Client: What surface does this antibody Fv cover on its target, a DUF5076 domain-containing protein from Geodermatophilaceae?

Target: MASGEYKIKLSRDVGLVLFEWLVQHHEEDWAGVPFTHPGELGALALLTGALEKTMVESFDPRYNELLSAARDRLAPEIEPGQE

Starting Fv: VH: QVQLPESGPRLVKPSETLSLTCSVSGEPVNTRRYSWTWIRQHPGKGLEWIGNIDYKGKTYYSPSLKTRLTISIDTSKNQFYLRLNSATAADTAVYYCARAHEAILLGGRHVITIDVWGQGTTVTVSS VL: DIVMTQSPLSLPVTPGEPASISCRSSQSLLLYDEIHFLDWYLQKPGQSPQLLIYLYLLPFSGVPDRFSGSGSGTYFTLKISRVEAEDVGVYYCMQSFQEPPTFGQGTKVEIK

In silico complex, binder last:
């Protein structure tokens, strides 16, 4: 009856950035996301819910500051302007 | 940093509409994850939540006030508003606007934490 | 609506001594077996309320470490380890677990 489960460890930065991206797309009903099968939508929805249950930062009044810092730490180095 | 001054008439006659403006400075009212909140405090009493309008323009109203209540937002003026129709003496209070961090859970549960408060404005409903 | 009941309603204190305020909710504020949606606010005389503690135990930015929150299920406590004169005012608990958000009736802390 019960299926197997994977356990995955994410840094808080990865969790924050991924969660925000998932929540934003969920709010837009995944408009413009190029799914190849509707099971992918189901998997992303379940992943979003799992992150929601573990990420207390989503309820922190400083969430926007925490998220901005996490995005900056994870972003690859980008060279200034190209023209 | 963020400031939330309230403004509007301090005296309202019974049956008229109570109207207040909150002018937001220091950030846009459409900043993601923020909800803009009205709270009141009756004389000598505690705090009562009135309602919110979120960054997407969705409103959340106290059930006891919902039939008389409108909260709206103007992103071009960076303001949000309270309109309470058919005022009575029971509406006499100090009115606060406030900023809340908002989370809407996948099951639809709406939760807030109020982290910035305006200075408050006293509104008296009297003949 | 979830009813929030504070005790005591009036709390005279002596500076330097500890103080404790309780807040009881009519329903559990627990989500996901870990998170309680209870916040504490302080309204100093002549001022607007300010956030002290959120998610029942987390101090907000700039809040002195003498303030701490705790609780379980439907019963929550705010503690001040050593009261200072600047700590006087009315303390409110608030739940945001279920709409509408509701406040306790307040606990007035004053120097005796």
């Amino acid at each position: 009856m019960a299926s197997g489960e994977y356990k995955i460890k994410l840094s808080r930065d990865v969790g924050l950035v991924l969660f925000e991206w998932l929540v934003q797309h969920h709010e837009e009903d995944w408009a413009g996301v190029p799914f190849t099968h509707p099971g992918e939508l189901g998997a992303l929805a379940l992943l979003t819910g799992a992150l929601e249950k573990t990420m207390v930062e989503s309820f922190d009044p400083r969430y926007n500051e925490l998220l901005s810092a996490a995005r900056d730490r994870l972003a690859p180095e980008i060279e200034p302007g190209q023209e | 940093q963020v400031q939330l001054p309230e403004s509007g008439p301090r005296l309202v006659k019974p049956s008229e509409t109570l109207s207040l403006t909150c002018s937001v400075s220091g950030e846009p009212v459409n900043t993601r994850r923020y909800s803009w909140t009205w709270i009141r405090q009756h004389p000598g009493k505690g705090l009562e939540w009135i309602g919110n309008i979120d960054y997407k323009g969705k409103t959340y109203y106290s059930p006891s006030l919902k039939t008389r209540l409108t909260i709206s937002i103007d992103t071009s003026k960076n303001q949000f508003y309270l309109r309470l129709n058919s005022a009575t003496a029971a509406d006499t209070a100090v009115y606060y606007c406030a900023r809340a961090h908002e989370a809407i859970l996948l099951g639809g549960r709406h939760v807030i934490t109020i982290d910035v408060w305006g200075q408050g404005t006293t509104v008296t409903v009297s003949s | 609506d979830i009813v929030m009941t504070q005790s005591p309603l009036s709390l005279p204190v002596t500076p330097g001594e500890p103080a404790s305020i309780s807040c009881r909710s009519s329903q559990s504020l627990l989500l996901y077996d870990e998170i309680h949606f209870l916040d504490w606010y302080l309204q100093k005389p002549g001022q607007s309320p300010q956030l002290l503690i959120y998610l029942y135990l987390l101090p907000f930015s700039g809040v002195p470490d003498r303030f701490s929150g705790s609780g379980s299920g439907t019963y929550f406590t705010l503690k001040i380890s050593r009261v200072e004169a600047e700590d006087v005012g009315v303390y409110y608990c608030m739940q945001s677990f279920q709409e509408p958000p509701t406040f306790g009736q307040g606990t007035k802390v004053e120097i005796k």

Consultant: It covers an acidic helical patch around Glu20 and Glu27, and a stretch of helix and loop from Thr48 to Asn64 that presents Phe59 and Pro61. All structures and binding effects here are computed, not measured. Antibody residues carry VH or VL, and unprefixed residues are the target's. Numbering is sequential along each chain.

Client: VH Arg33 forms a salt bridge with Glu20 and hydrogen-bonds to Tyr63. What is the net effect of VH Arg33→Ile?

Consultant: A predicted net loss in binding. The mutant cannot be placed reliably, so its contacts are unknown, but isoleucine presumably suffers from offering neither a charge nor a side-chain hydrogen bond.

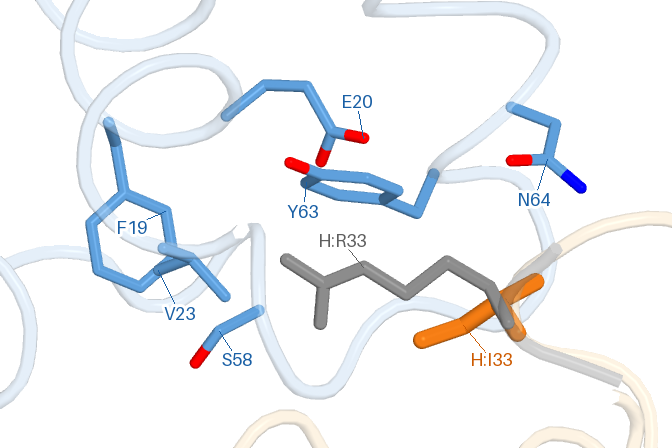
VH Arg33→Ile, with the old side chain gray, the new one orange, and target residues, including Glu20 and Tyr63, blue. Dashes in these pictures mark polar contacts in a single prediction; the text goes by what most predictions agree on, which may be fewer bonds.

Client: VL Ile35, in CDR-L1, rests against Val56 and Phe59. How would you characterise VL Ile35→Lys?

Consultant: Favourable: predicted binding improves, and this becomes the working design. Lysine keeps the Phe59 contact and hydrogen-bonds to the Lys53 backbone. Its greasy stem and polar tip probably suit this spot, although contacts also shift elsewhere.

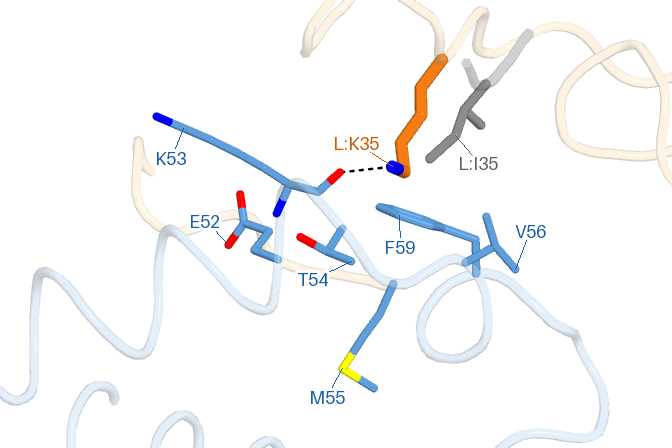
VL Ile35→Lys beside Lys53, Val56 and Phe59.

Client: VH Arg32 pairs with Glu20 and Glu27, VH Arg33 with Glu20, VH Tyr55 grazes Glu27, and VH Leu106 meets His26, Thr48 and Glu52. What do you predict for VH Arg32→Tyr/Arg33→Gln/Tyr55→Leu/Leu106→Ile?

Consultant: Probably weaker engagement. VH Ile106 keeps the same partners, and VH Leu55 has no stable one. VH Tyr32 hydrogen-bonds to Glu20 and VH Gln33 touches Tyr63, but the salt bridges disappear. That is a likely cause, though no mutation is isolated.

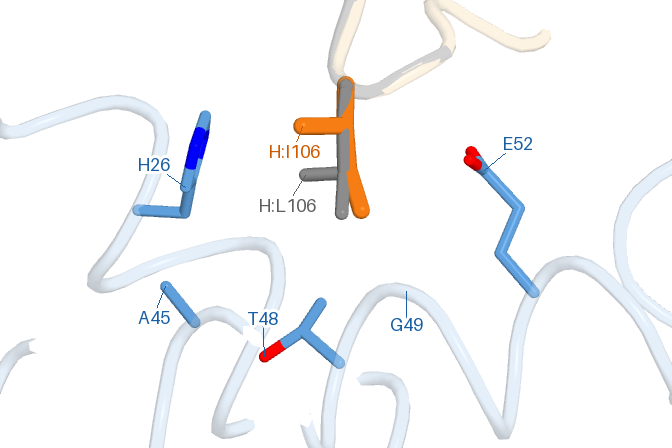
VH Leu106→Ile beside His26, Thr48 and Glu52.

Client: What's the verdict on VH Leu106→Met alone, at that same CDR-H3 contact with His26, Thr48 and Glu52?

Consultant: Indifferent: no real change is predicted, so leucine stays. Methionine loses His26 but keeps the other contacts, including a backbone hydrogen bond to Glu52, which apparently suffices.

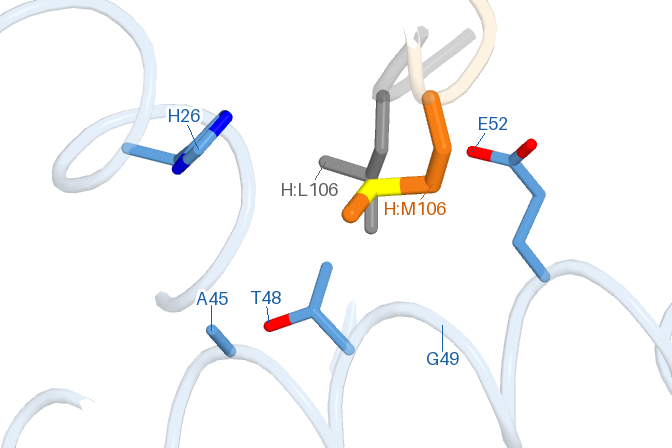
VH Leu106→Met near His26, Thr48 and Glu52.

Client: VH Tyr55, in CDR-H2, only brushes Glu27, while VL Phe37 lies against Phe59. Is VH Tyr55→Asp/VL Phe37→Val stronger or weaker than the working design?

Consultant: Stronger, by prediction, and both mutations carry forward. The aspartate makes no lasting contact and the valine hardly reaches Phe59, so their own contacts don't explain the gain. Neighbours may settle better: VH His101 bonds to the Asp60 backbone, VH Ile104 reaches Val23, and VL Leu31 meets Phe59.

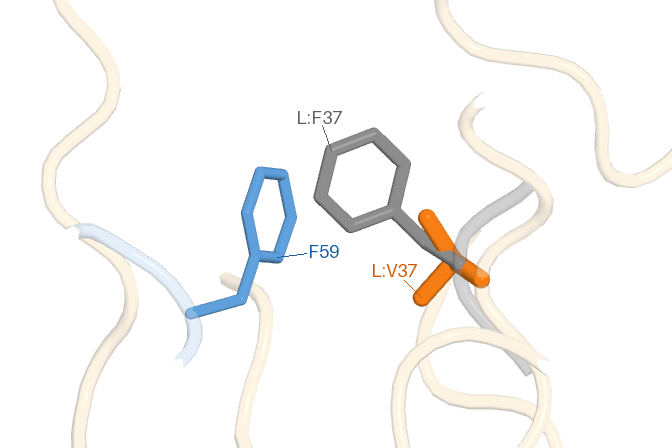
VL Phe37→Val next to Phe59.

Client: VH Tyr34 skims Pro61 and Asn64, VH Leu105 touches Glu52 and Phe59, VH Leu106 sits by His26, Thr48 and Glu52, and VH Asp115 meets Pro61. What is the net effect of VH Tyr34→Trp/Leu105→Phe/Leu106→Phe/Asp115→Glu?

Consultant: A net loss in computed binding. Contacts hardly change, except that VH Phe106 leans on Ala45 instead of Glu52 while keeping its backbone bond. Four larger side chains may crowd the interface, but no culprit is evident.

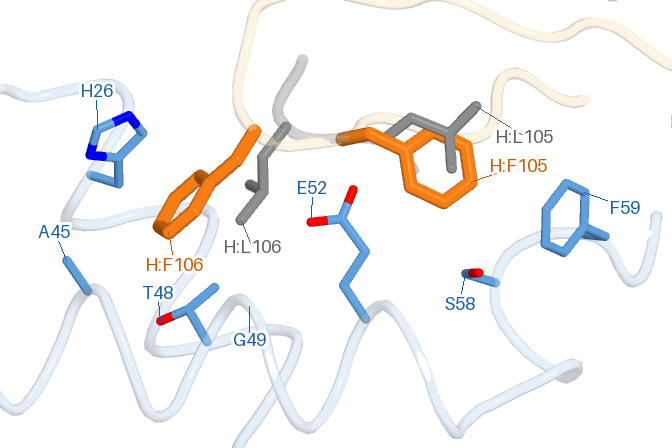
VH Leu105→Phe/Leu106→Phe among His26, Ala45, Thr48, Glu52 and Phe59.

Client: VL Phe60, in CDR-L2, rests on Pro61. How would you characterise VL Phe60→Tyr?

Consultant: Neutral: modelled binding is essentially unaltered, and the working design stands. Tyrosine meets Pro61 too, and its hydroxyl seems to add little.

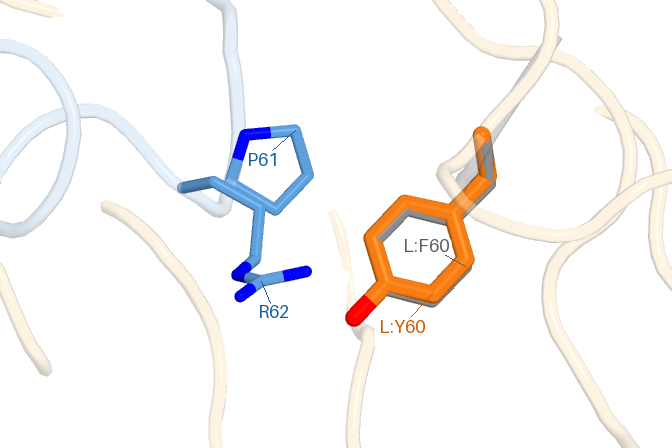
VL Phe60→Tyr beside Pro61 and Arg62.

Client: VH Ile104 nestles among Phe19, Val23, Ser58 and Tyr63, bonding backbone to backbone with Ser58. VL Asp33 grazes Lys53, VL Leu58 touches Val56, and VL Phe60 touches Pro61. What do you predict for VH Ile104→Val/VL Asp33→Pro/VL Leu58→Tyr/VL Phe60→Tyr?

Consultant: Probably stronger engagement, and all four join the working design. The proline has no stable contact, while the others keep their partners. VH Leu106 gains Val23, and VL Lys35 adds a bond to the Thr54 backbone, suggesting better-seated loops. Credit cannot be assigned, though VL Phe60→Tyr alone is neutral.

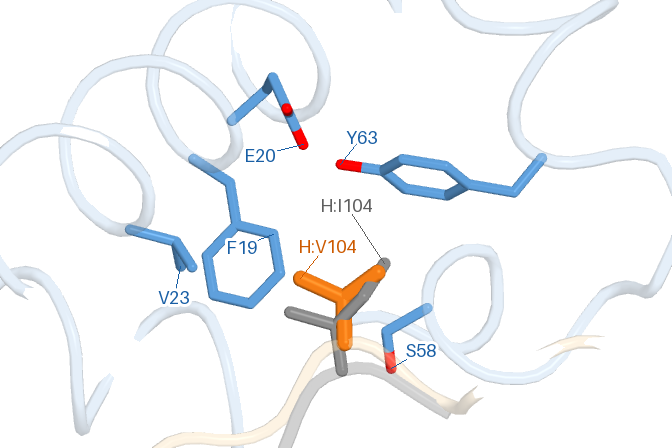
VH Ile104→Val among Phe19, Val23, Ser58 and Tyr63.

Client: VH Arg33 now pairs with Glu20 and Glu27, VH Val104 occupies that largely hydrophobic patch, VH Thr113 touches Pro61, and VL Leu31 touches Phe59. What's the verdict on VH Arg33→Leu/VH Val104→Ala/VH Thr113→Tyr/VL Leu31→Phe?

Consultant: Unfavourable: far weaker predicted binding. Both new aromatics keep their partners, but VH Leu33 forms no salt bridges, VH Ala104 only skims the patch and lacks the Ser58 bond, and VH His101 sheds contacts. Losing charge pairing and hydrophobic packing together plausibly explains the large drop.

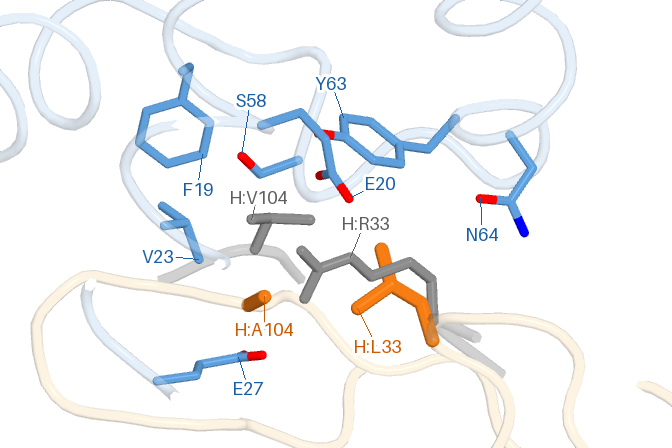
VH Arg33→Leu/Val104→Ala near Phe19, Glu20, Val23, Glu27 and Tyr63.

Client: VH Arg32 pairs with Glu20 and Glu27, and VL Tyr32 hydrogen-bonds to Glu52. Framework residue VL Tyr54 lies along Phe59 to Pro61 and bonds to Asp60, while VL Leu55 touches Phe59. Is VH Arg32→Gln/VL Tyr32→Glu/VL Tyr54→Gly/VL Leu55→Phe stronger or weaker?

Consultant: Far weaker, as modelled. VH Gln32 trades the salt bridges for a bond to Gln24, VL Glu32 touches only Lys53, and VL Gly54 loses hold of the target. VL Phe55 still meets Phe59. Any of those losses could contribute, as could placing an acid near Glu52.

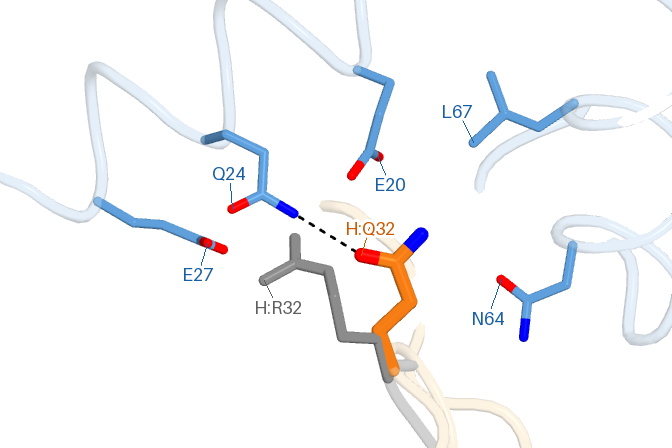
VH Arg32→Gln beside Glu20, Gln24, Glu27 and Asn64.

Client: VH Ala103 touches Phe59. What is the net effect of VH Ala103→Asn?

Consultant: No net effect is expected, so alanine stays. Asparagine hydrogen-bonds to Ser58, but losses elsewhere, including the bridge from VH Arg33 to Glu27, may cancel the benefit.

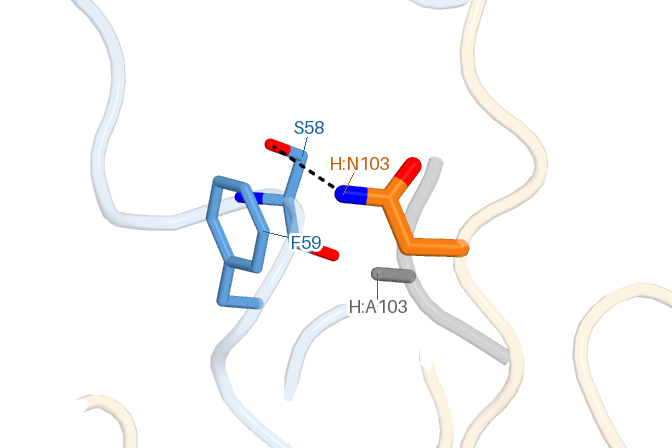
VH Ala103→Asn beside Ser58 and Phe59.

Client: VL Tyr60 lies against Pro61. How would you characterise VL Tyr60→Lys?

Consultant: Neutral: predicted binding is about the same, and tyrosine stays. Lysine finds no lasting partner, which suggests that this ring contact is dispensable.

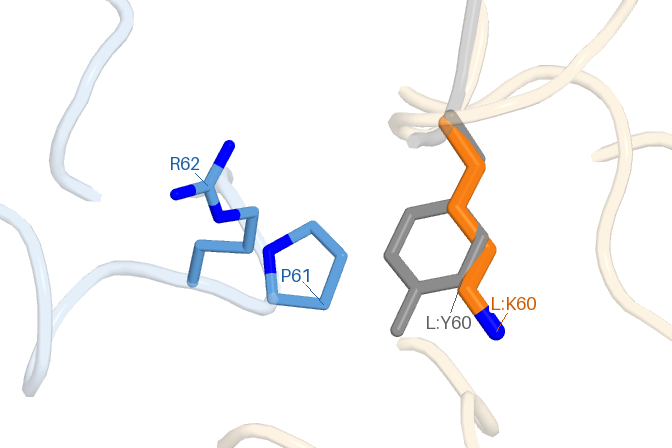
VL Tyr60→Lys near Pro61 and Arg62.

Client: VL Leu31 contacts Phe59. What do you predict for VL Leu31→Phe by itself?

Consultant: Probably no change in engagement, so it isn't kept. Phenylalanine also meets Phe59, while VL Lys35 rearranges its bonds to the target backbone. This points to the other mutations in the earlier mutant containing it.

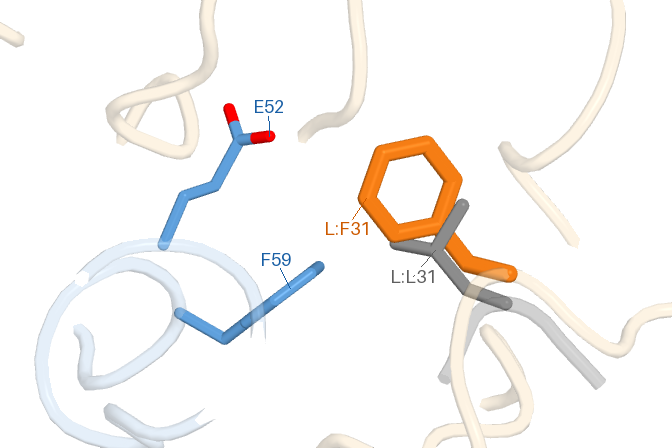
VL Leu31→Phe beside Glu52 and Phe59.

Client: VH Tyr34 brushes Pro61 and Asn64, while VH Val104 contacts Phe19, Val23 and Tyr63 and bonds to Ser58. What's the verdict on VH Tyr34→Gly/Val104→Pro?

Consultant: Indifferent: no real change in computed binding, and neither is adopted. Glycine has no stable contact. Proline gives up Val23 and the backbone bond but still presses on Phe19, Ser58 and Tyr63, hinting that filling this patch matters more than the bond.

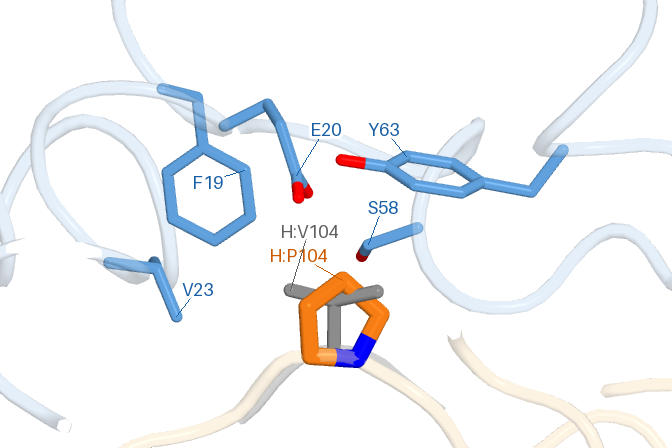
VH Val104→Pro among Phe19, Val23, Ser58 and Tyr63.

Client: Given that light touch on Pro61 and Asn64, is VH Tyr34→Trp alone stronger or weaker than the working design?

Consultant: Neither: it is predicted to be about on par, and tyrosine stays. Tryptophan sits more firmly on Pro61 without evident benefit, so this position seems tolerant.

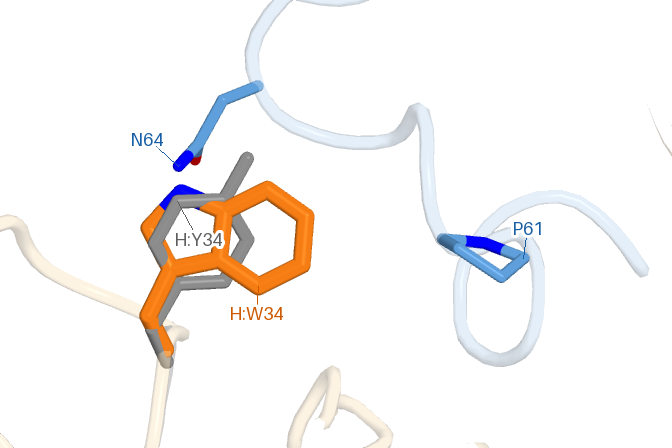
VH Tyr34→Trp beside Pro61 and Asn64.

Client: VH Ala103 touches Phe59, and VH Leu105 spans Glu52 and Phe59. What is the net effect of VH Ala103→Asp/Leu105→Val?

Consultant: A predicted net loss. Both still meet Phe59, but the shorter valine misses Glu52. That gap, or the cost of burying a charge beside an aromatic ring, could be responsible.

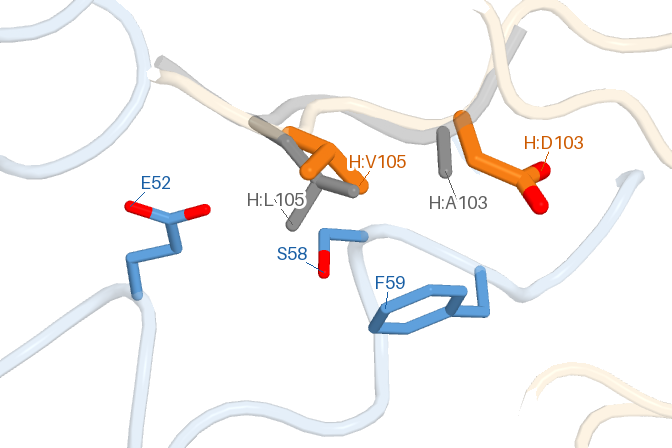
VH Ala103→Asp/Leu105→Val near Glu52, Ser58 and Phe59.

Client: Which design comes out best overall?

Consultant: The one carrying VH Tyr55→Asp/Ile104→Val and VL Asp33→Pro/Ile35→Lys/Phe37→Val/Leu58→Tyr/Phe60→Tyr. It is predicted to bind far better than the start, with a confidently modelled interface.

Its sequence: VH: QVQLPESGPRLVKPSETLSLTCSVSGEPVNTRRYSWTWIRQHPGKGLEWIGNIDDKGKTYYSPSLKTRLTISIDTSKNQFYLRLNSATAADTAVYYCARAHEAVLLGGRHVITIDVWGQGTTVTVSS VL: DIVMTQSPLSLPVTPGEPASISCRSSQSLLLYPEKHVLDWYLQKPGQSPQLLIYLYLYPYSGVPDRFSGSGSGTYFTLKISRVEAEDVGVYYCMQSFQEPPTFGQGTKVEIK

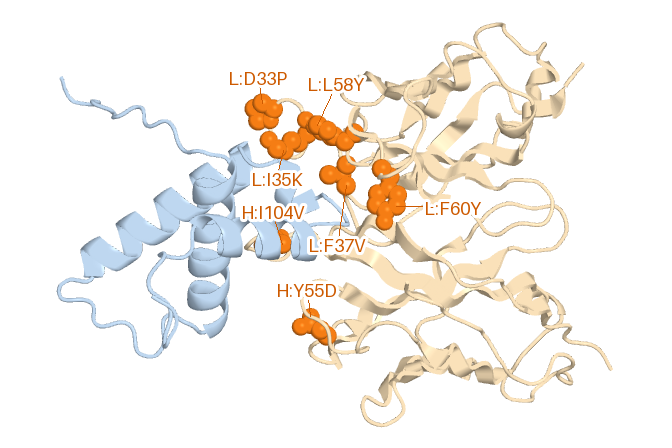
The whole final complex, with the target pale blue, the binder pale orange, and side chains that differ from the start as orange spheres.

Client: What does this target want from a binder?

Consultant: The predictions favour arginines at VH 32 and 33, facing Glu20 and Glu27. Every mutant replacing either fares worse, although only VH 33 is changed alone. They also favour lysine at VL 35, where it can lie against Phe59 and donate hydrogen bonds to the backbone around Lys53. That is the only gain traced to a single mutation.

In CDR-H3 they favour medium-sized hydrophobic side chains: valine at VH 104 against Phe19, Val23 and Tyr63, leucine at VH 105, and leucine or methionine at VH 106. VH His101 and VL Tyr54 cover Phe59 to Pro61, and VL Tyr32 meets Glu52, each combining ring packing with hydrogen bonding, though their individual worth is untested. VH 34, VL 31 and VL 60 appear tolerant.

The predictions argue against removing the arginines and, less certainly because the mutations come in groups, against stripping VL Tyr32 and VL Tyr54, shrinking VH 104 to alanine, putting aromatics at VH 105 and 106, or pairing an acid at VH 103 with a shorter VH 105.